The target was VacJ from Endozoicomonas, or possibly one domain of it: MKFVNRCVVNLKPAQPFINWVNTLGTDLPEDWSLEGGAYLLDEQNTEEELKIVIDQNAKAMMENELSAWEEDQTRWPLERSAEQLKTWFQVHVAVAGFDLSNDDLVRADLADLEVM

The starting design was a minibinder of 72 residues: REATVRLVSRERDAGGRLRILRLSADGEEYVVVLDRRSLIARVYDPDGNVYEFDLVPNTRLALKEALRVALR

Here is the predicted structure of the unmutated complex.
């Protein structure tokens, strides 16, 4: 077991997000409790600083969740702020991350995979 | 470790949903086919091997499965 020098934010879909996905005319998941990403943020010295960093990254996290279901950004909600994130998702924070794998962690830049 | 992944090309179905992705991962090309009729995602590696997965509606998860093959 290894420490990871990150905090983990897990987003779980709340009803407003689920309602928005339902308007898209796409296939729906069988179990919404399995949806939502884990986001690694830099560790902070205080709870107050951590909340600030979460809010600073909220738009990026929300847009990543939206893009999984609709690539056309004109169909996204206009508001994608920290307030909007906290309404559309349950935000769960873990201040410690642990890696149970014996394999090296792999990171790949998603910016080159975005829809043109 | 850091991996380099790039989108080479993509094709969409009539509904505008991604159907085929061509990726370059660490200099090698992979083809990802998302078959929404059968609900199967297929990844073709540079050697011609095929890896099949259940296609889920969340496209980030489908892409993650394809990258798992490519970045093994």
């Amino acid at each position: 077991m290894k420490f990871v020098n990150r905090c983990v934010v897990n987003l779980k879909p709340a009803q407003p997000f689920i309602n928005w996905v339902n308007t898209l005319g796409t296939d729906l998941p069988e179990d919404w409790s399995l949806e939502g990403g884990a986001y690694l943020l830099d560790e902070q010295n205080t709870e107050e600083e951590l909340k600030i960093v979460i809010d600073q990254n909220a738009k990026a996290m929300m847009e990543n969740e939206l893009s999984a279901w609709e690539e056309d950004q004109t169909r996204w909600p206009l508001e994608r702020s920290a307030e909007q994130l906290k309404t559309w998702f349950q935000v769960h924070v873990a201040v410690a991350g642990f890696d149970l794998s014996n394999d090296d962690l792999v990171r790949a830049d998603l910016a080159d995979l975005e829809v043109m | 470790r850091e991996a380099t992944v790039r989108l080479v090309s993509r094709e969409r179905d009539a509904g505008g949903r991604l159907r085929i992705l061509r990726l370059s991962a660490d200099g090698e090309e992979y083809v990802v086919v998302l078959d929404r009729r059968s609900l199967i995602a297929r990844v073709y590696d540079p050697d011609g091997n095929v890896y099949e997965f259940d296609l889920v509606p969340n496209t980030r998860l489908a892409l993650k499965e394809a990258l798992r093959v490519a970045l093994r």

The site had two main parts. Binder residues 57 to 60, where a loop entered the helix, lay against target Asn64, Ser67, Ala68 and Trp69 and reached target Asp27, Leu28 and Glu35, while binder Arg12 and Leu18 met the neighbouring target Glu71. The binder's N-terminal segment followed the target's C-terminal stretch, from about Leu105 onward. All structures and binding effects described here were computed, and none was measured. Each mutant of the binder was compared with the parent sequence, meaning the best design up to that point.

The first mutant combined L18E, L61V and K64R. Leu18 had rested against target Glu71, Leu61 had grazed target Glu35, and Lys64 had lacked a steady partner. The mutant ranked lower, and no reliable complex emerged. Placing a carboxylate beside target Glu71 may have caused repulsion, although the other mutations could also have contributed.

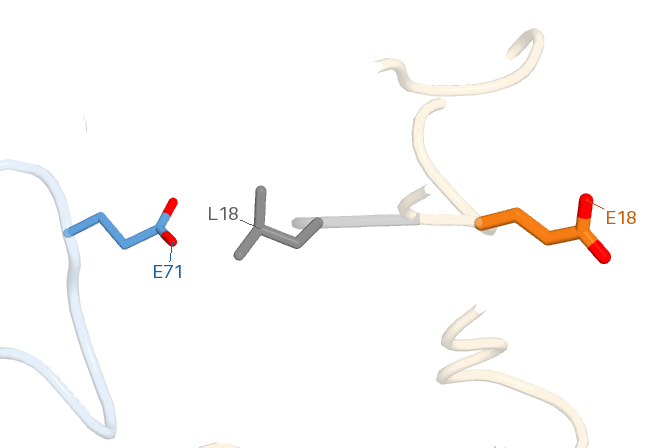
L18E laid onto the parent's pose near target Glu71, with the old side chain in gray, the new one in orange and target residues in blue. Dashes in these pictures mark polar contacts in a single prediction; a bond that most other predictions lack is treated as absent in the text.

R6K and R60S replaced two arginines. Arg6 had only brushed target Asp112 and Leu113, whereas Arg60 had hydrogen-bonded to target Asn64 and Ser67 and leaned on target Ala68. The pair was predicted to be deleterious and left the binder's placement uncertain. Serine was probably too short to reach the same partners on the target helix.

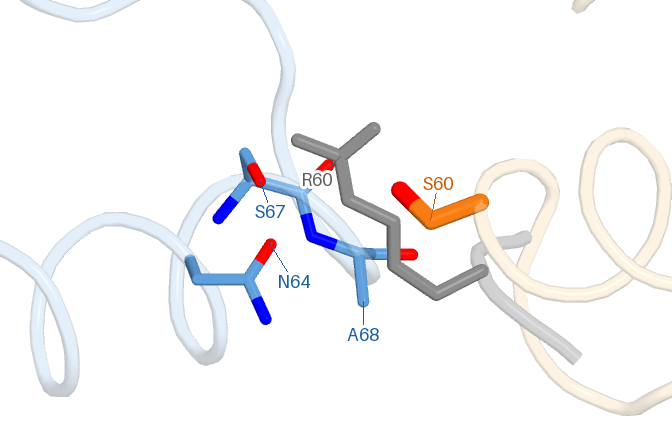
R60S overlaid on the parent's pose, with target Asn64, Ser67 and Ala68.

E2A, L18M and L67D came next. Glu2 had formed a salt bridge with target Arg107, Leu18 had met target Glu71, and Leu67 had lightly touched target Leu110 and Leu113. This mutant ranked far lower, with no dependable binding mode. Alanine could not keep the salt bridge, and aspartate brought a charge toward two leucines; either might have been costly.

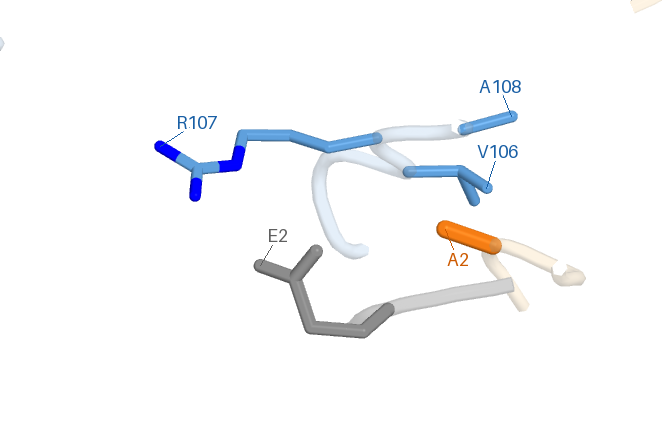
E2A overlaid on the parent's pose, with target Val106, Arg107 and Ala108.

R12I, N58L and R60Q altered a group of polar contacts. Arg12 had paired with target Glu71, Asn58 had hydrogen-bonded to target Glu35 while lying against target Trp69, and Arg60 had bonded to target Asn64 and Ser67. The combination was predicted to be very harmful, and the binder could not be placed reliably. Isoleucine and leucine offered no side-chain hydrogen bonds, and glutamine was shorter than arginine and uncharged, so several losses may have added up.

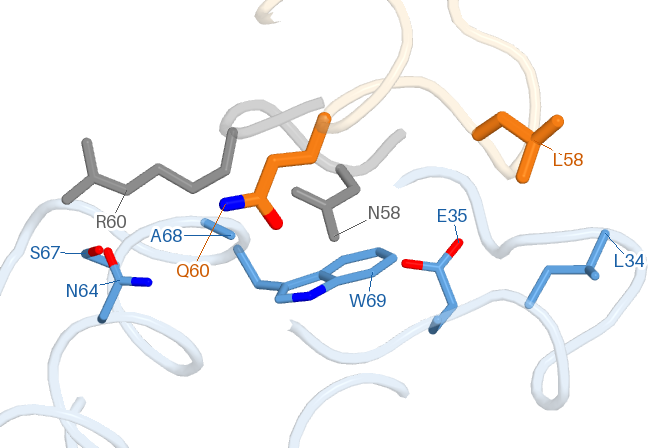
R60Q and N58L overlaid on the parent's pose, with target Glu35, Asn64, Ser67 and Trp69.

E2Q and R60K changed the glutamate paired with target Arg107 and the arginine bonded to target Asn64 and Ser67. The mutant ranked higher and became the parent sequence. Gln2 still lay against target Arg107, without the salt bridge, and Lys60 kept the hydrogen bond to target Asn64 while resting on target Ser67 and Ala68. A long, positive side chain apparently preserved the role of position 60, but the contacts did not explain the gain.

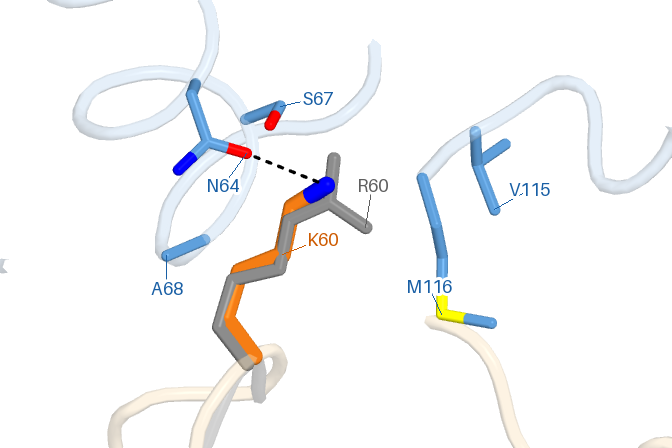
R60K beside target Asn64, Ser67 and Ala68.

R1M, R12V and L63R were tried on this background. Arg1 had made backbone hydrogen bonds with target Leu105 and Arg107 and touched target Val106, Arg12 had paired with target Glu71, and Leu63 had no consistent contact in this parent. The set was predicted to be strongly deleterious and gave no trustworthy complex. Removal of the salt bridge or a new charge in the binder's helix could have been responsible.

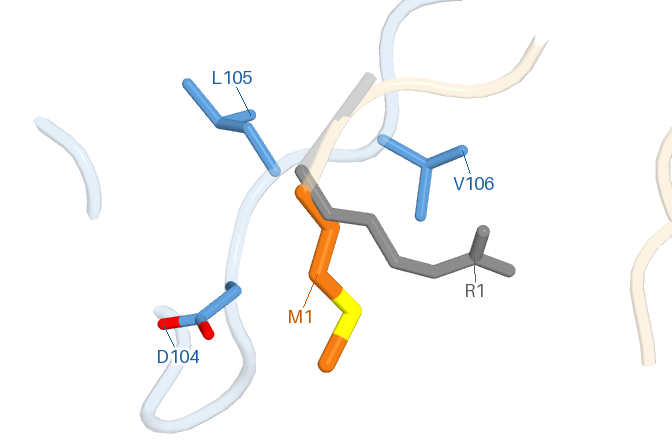
R1M overlaid on the parent's pose, with target Asp104, Leu105 and Val106.

Another mutant carried A3Q, N58M and T59F. The backbone of Ala3 had bonded to target Arg107 and Asp109, Asn58 had engaged target Glu35 and Trp69, and Thr59 had used both backbone and hydroxyl to hold the backbone of target Ala68. It ranked far lower, and its position on the target was unresolved. Methionine and phenylalanine could not reproduce the side-chain hydrogen bonds at the start of the helix, a plausible cause.

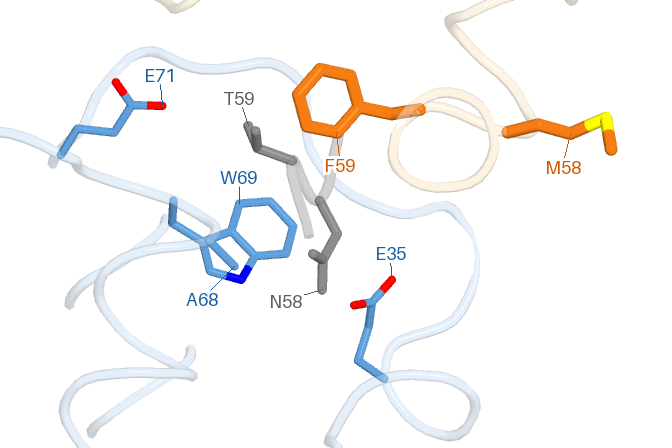
N58M and T59F overlaid on the parent's pose, with target Glu35, Ala68, Trp69 and Glu71.

A3I and N58H again replaced Ala3, which had sat against target Ala108, and Asn58, the partner of target Glu35. Together they were predicted to be very harmful, and no convincing arrangement was found. Histidine could donate a hydrogen bond, but its ring may have fitted poorly, or isoleucine may have crowded the neighbouring backbones.

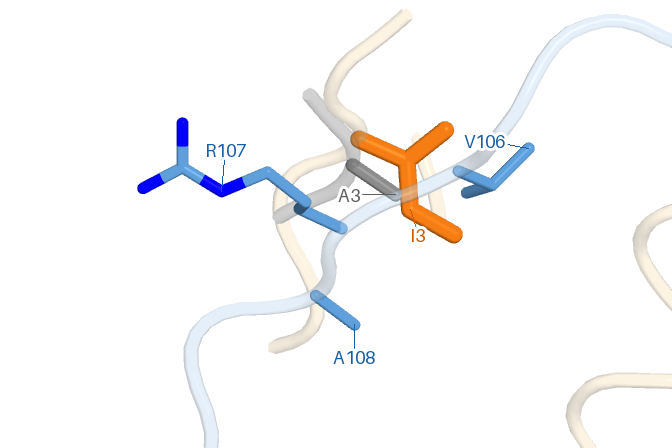
A3I beside target Val106, Arg107 and Ala108.

Q2E, L7F and V32I followed. Gln2 had touched target Arg107, Leu7 had touched target Leu113, and Val32 had made no regular contact. This combination was predicted to be beneficial and was carried forward. Glu2 regained its salt bridge, Phe7 spread across target Asp112, Leu113 and Met116, and Ile32 remained without a partner. Binder Arg17 and Leu18 gained hydrogen bonds to target Ala68 and Glu71, respectively, while binder Arg1 and Ala3 lost theirs to target Arg107. The broader aromatic surface and the restored charge pair may both have helped.

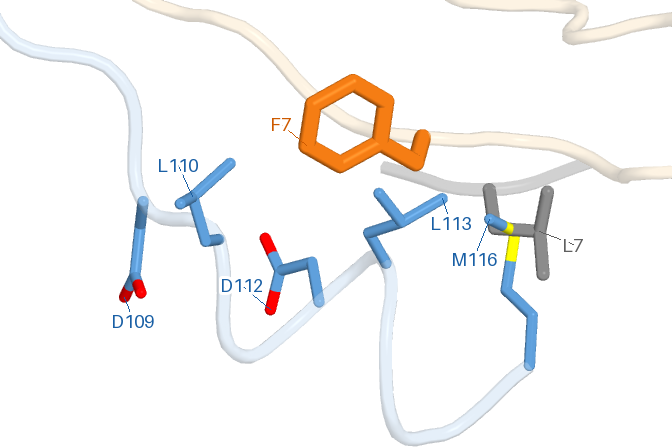
L7F among target Leu110, Asp112, Leu113 and Met116.

T4P, V8I and T59N were then combined. Thr4 had lacked a steady contact, Val8 had grazed target Met116, and Thr59 had hydrogen-bonded to target Ala68. The mutant ranked lower. Pro4 and Ile8 added no contacts, and Asn59 kept the backbone bond to target Ala68 but lacked the side-chain bond. The recently gained hydrogen bonds of binder Arg17 and Leu18 also disappeared, suggesting a disturbance that extended to their loop.

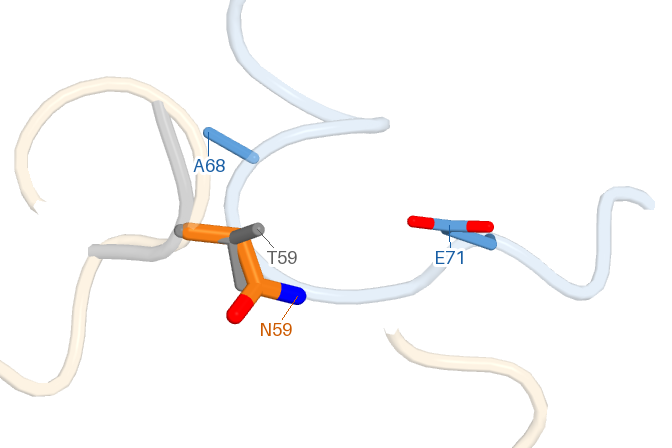
T59N beside target Ala68 and Glu71.

The next mutant contained R1W, V8W and K60T. Arg1 had contacted target Asp104 and Leu105, Val8 had skimmed target Met116, and Lys60 had bonded to both Asn64 and Ser67 of the target. The mutations were predicted to be strongly deleterious, leaving no well-defined complex. Threonine at position 60, like serine, probably lacked reach, though two bulky tryptophans complicated that reading.

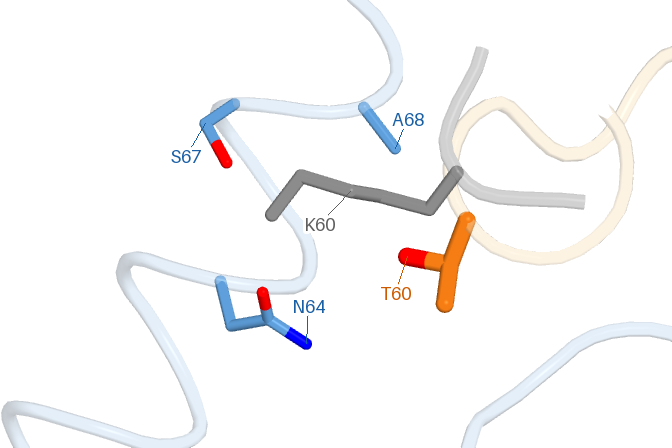
K60T overlaid on the parent's pose, with target Asn64, Ser67 and Ala68.

T4P and T59N were also tested as a pair, replacing one threonine with no regular partner and another that had held target Ala68. The pair ranked lower than the parent sequence. Here Asn59 retained both kinds of hydrogen bond, yet binder Arg17 lost its bond to target Ala68 and binder Arg10 its salt bridge with target Glu71. A missing bond at position 59 therefore could not be the whole explanation.

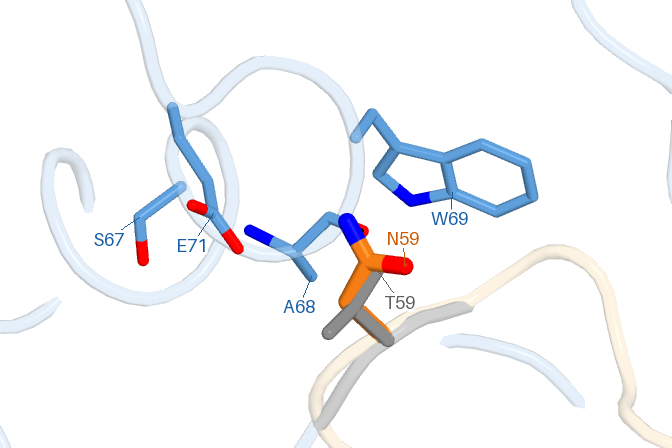
T59N with target Ser67, Ala68, Trp69 and Glu71.

E2Q, V5M and R17K were introduced together. Glu2 had paired with target Arg107, Val5 had rested on target Ala108, and Arg17 had touched target Thr26 and bonded to the backbone of target Ala68. The mutant ranked far lower and had no reliable placement. Since Gln2 had appeared in an earlier parent, suspicion fell more on the longer methionine, or on lysine's inability to match arginine's reach and bonding geometry.

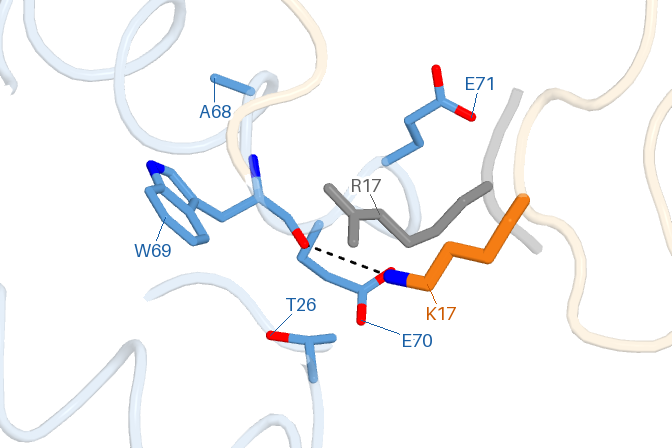
R17K near target Thr26, Ala68 and Glu71.

V8I and T59N made up another mutant, changing the valine at the edge of target Met116 and the threonine on target Ala68. They were predicted to be harmful. Ile8 remained peripheral and Asn59 kept the hydrogen bonds, but packing against target Ala68 was lost, as were the same bonds from binder Arg10 and Arg17. T59N was common to all three related mutants, making it the likeliest cause, although it was never tested alone. Threonine's compact, branched shape may have let the adjacent loop settle against the target.

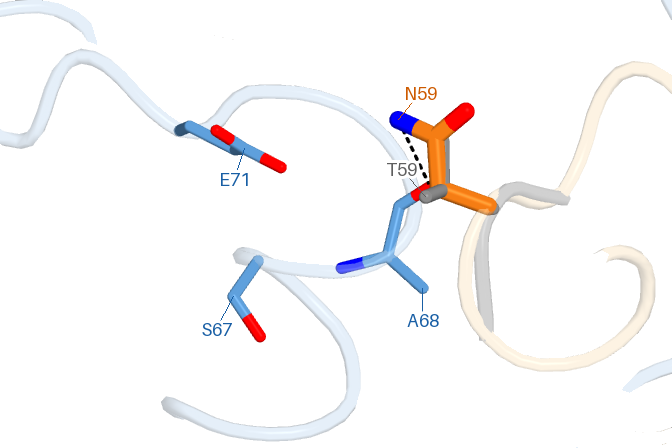
T59N near target Ser67, Ala68 and Glu71.

F7L, L21W and L39M altered three binder strands. Phe7 had covered target Asp112, Leu113 and Met116, Leu21 had brushed the latter two, and Leu39 had lain against target Asp27. This mutant ranked lower. Leu7 no longer reached target Met116, Trp21 and Met39 found no new partners, and binder Val5 left target Ala108. Backbone bonds from binder Arg1 and Ala3 to target Arg107 returned, suggesting that the residue at position 7 influenced how the whole N-terminal segment lay.

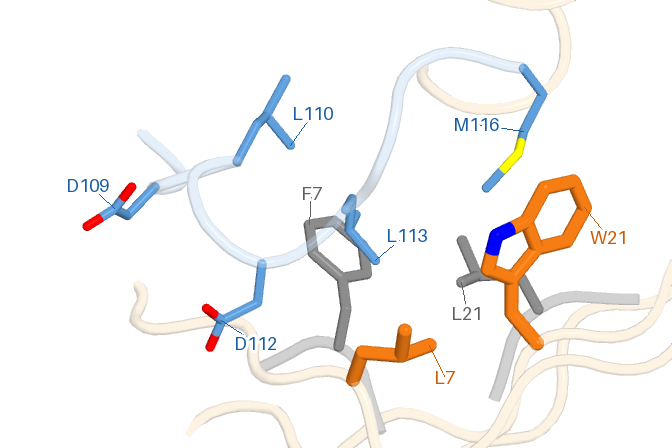
F7L and L21W beside target Asp112, Leu113 and Met116.

A3S, R10P and R12Y came next. Ala3 had made only glancing contact with target Val106 and Arg107, both arginines had formed salt bridges with target Glu71, and Arg10 had also touched target Met116. The set was predicted to be helpful and gave the new parent sequence. Ser3 had no steady partner, Pro10 rested on target Leu113, and Tyr12 lay against target Glu71. Binder Phe7 left target Leu113 and Met116, but it and binder Val5 gained backbone hydrogen bonds with target Asp109. This strand-like pairing may have outweighed the lost salt bridges, though no single mutation could be credited.

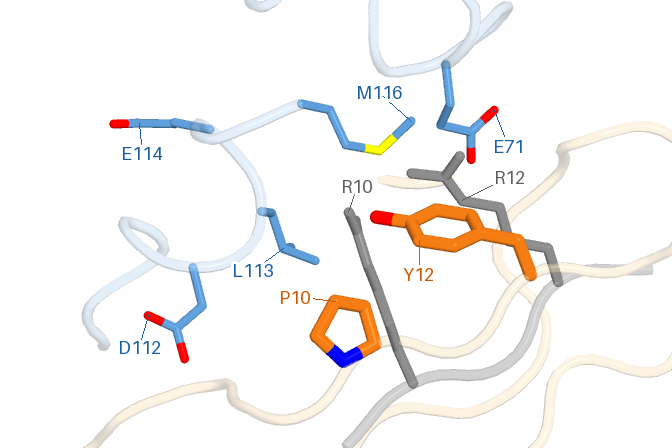
R10P and R12Y with target Glu71, Leu113 and Met116.

V8I, P10R and L18I were made in that parent. Val8 had grazed target Asp112, Pro10 had sat on target Leu113, and the backbone of Leu18 had bonded to target Glu71. The mutant ranked far lower. Ile8 had no steady contact, Arg10 bonded to the backbone of target Leu113 and touched target Met116, and Ile18 met target Glu71 without the hydrogen bond. The backbone pairing with target Asp109 vanished, consistent with proline having favored that alignment, although the two isoleucines may have shared in the effect.

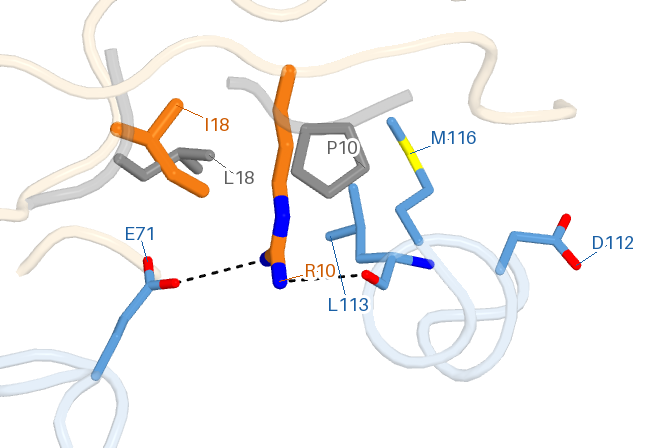
P10R and L18I with target Glu71, Asp112, Leu113 and Met116.

A further mutant carried L18V, L39F and N58I. Leu18 had bonded through its backbone to target Glu71, Leu39 had touched target Asp27, and Asn58 had engaged target Glu35 and Trp69. The combination was predicted to be very harmful and yielded no dependable complex. Isoleucine could not donate a side-chain hydrogen bond to target Glu35, a likely contributor, though the altered shapes at positions 18 and 39 may also have mattered.

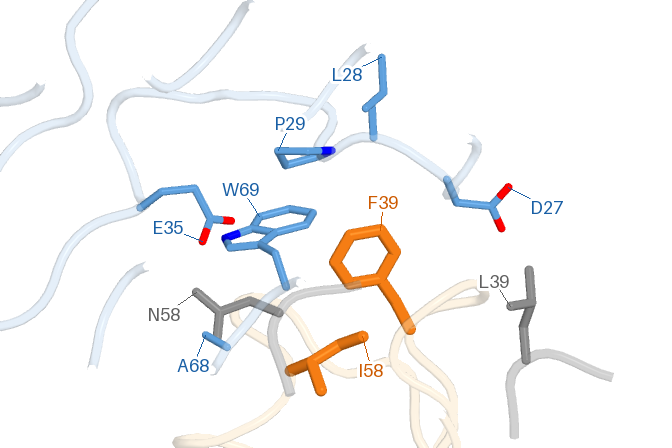
N58I and L39F overlaid on the parent's pose, with target Asp27, Glu35 and Trp69.

The best design overall ranked far higher than the start and carried A3S, L7F, R10P, R12Y, V32I and R60K: RESTVRFVSPEYDAGGRLRILRLSADGEEYVIVLDRRSLIARVYDPDGNVYEFDLVPNTKLALKEALRVALR

Its interface was predicted with confidence. Alongside the backbone pairing, binder Arg6 formed a salt bridge with target Asp109, and binder Phe7 lay against target Ala108 and Leu110. Target Glu71 still had a positive partner, now binder Arg17.

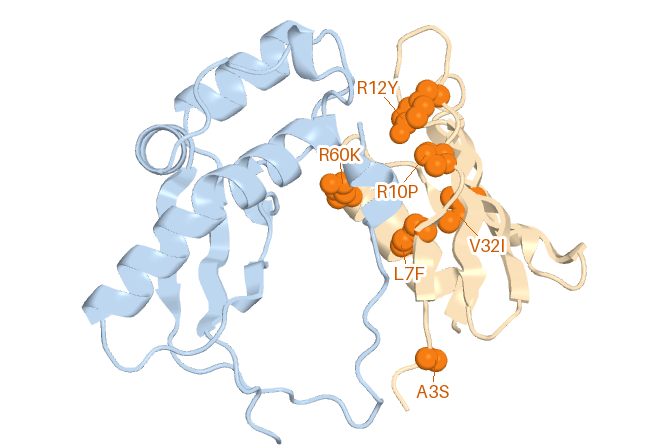
The final complex, with the target in pale blue, the binder in pale orange and the side chains that differ from the start as orange spheres.

Against this target, the predictions favored a closely fitted entry into the binder's helix: Pro57 against target Asp27, Leu28 and Trp69, the small amide of Asn58 at target Glu35, Thr59 on the backbone of target Ala68, and a long, positive residue at position 60 reaching target Asn64 and Ser67. Along the target's C-terminal stretch, they favored backbone pairing through binder Val5 and the aromatic Phe7, flanked by an acidic residue at position 2 and proline at position 10. Around target Glu71, the preferred binder combined the charge of Arg17, the backbone of Leu18 and the ring of Tyr12.

The predictions disfavored mutants that replaced binder Leu18, Asn58 or Thr59, put a shorter, neutral residue at position 60, or brought a carboxylate toward target Glu71 or the target's Leu110 and Leu113. Because mutations always came in groups, these preferences remained inferences, best supported at binder positions 58 to 60, where several different combinations agreed.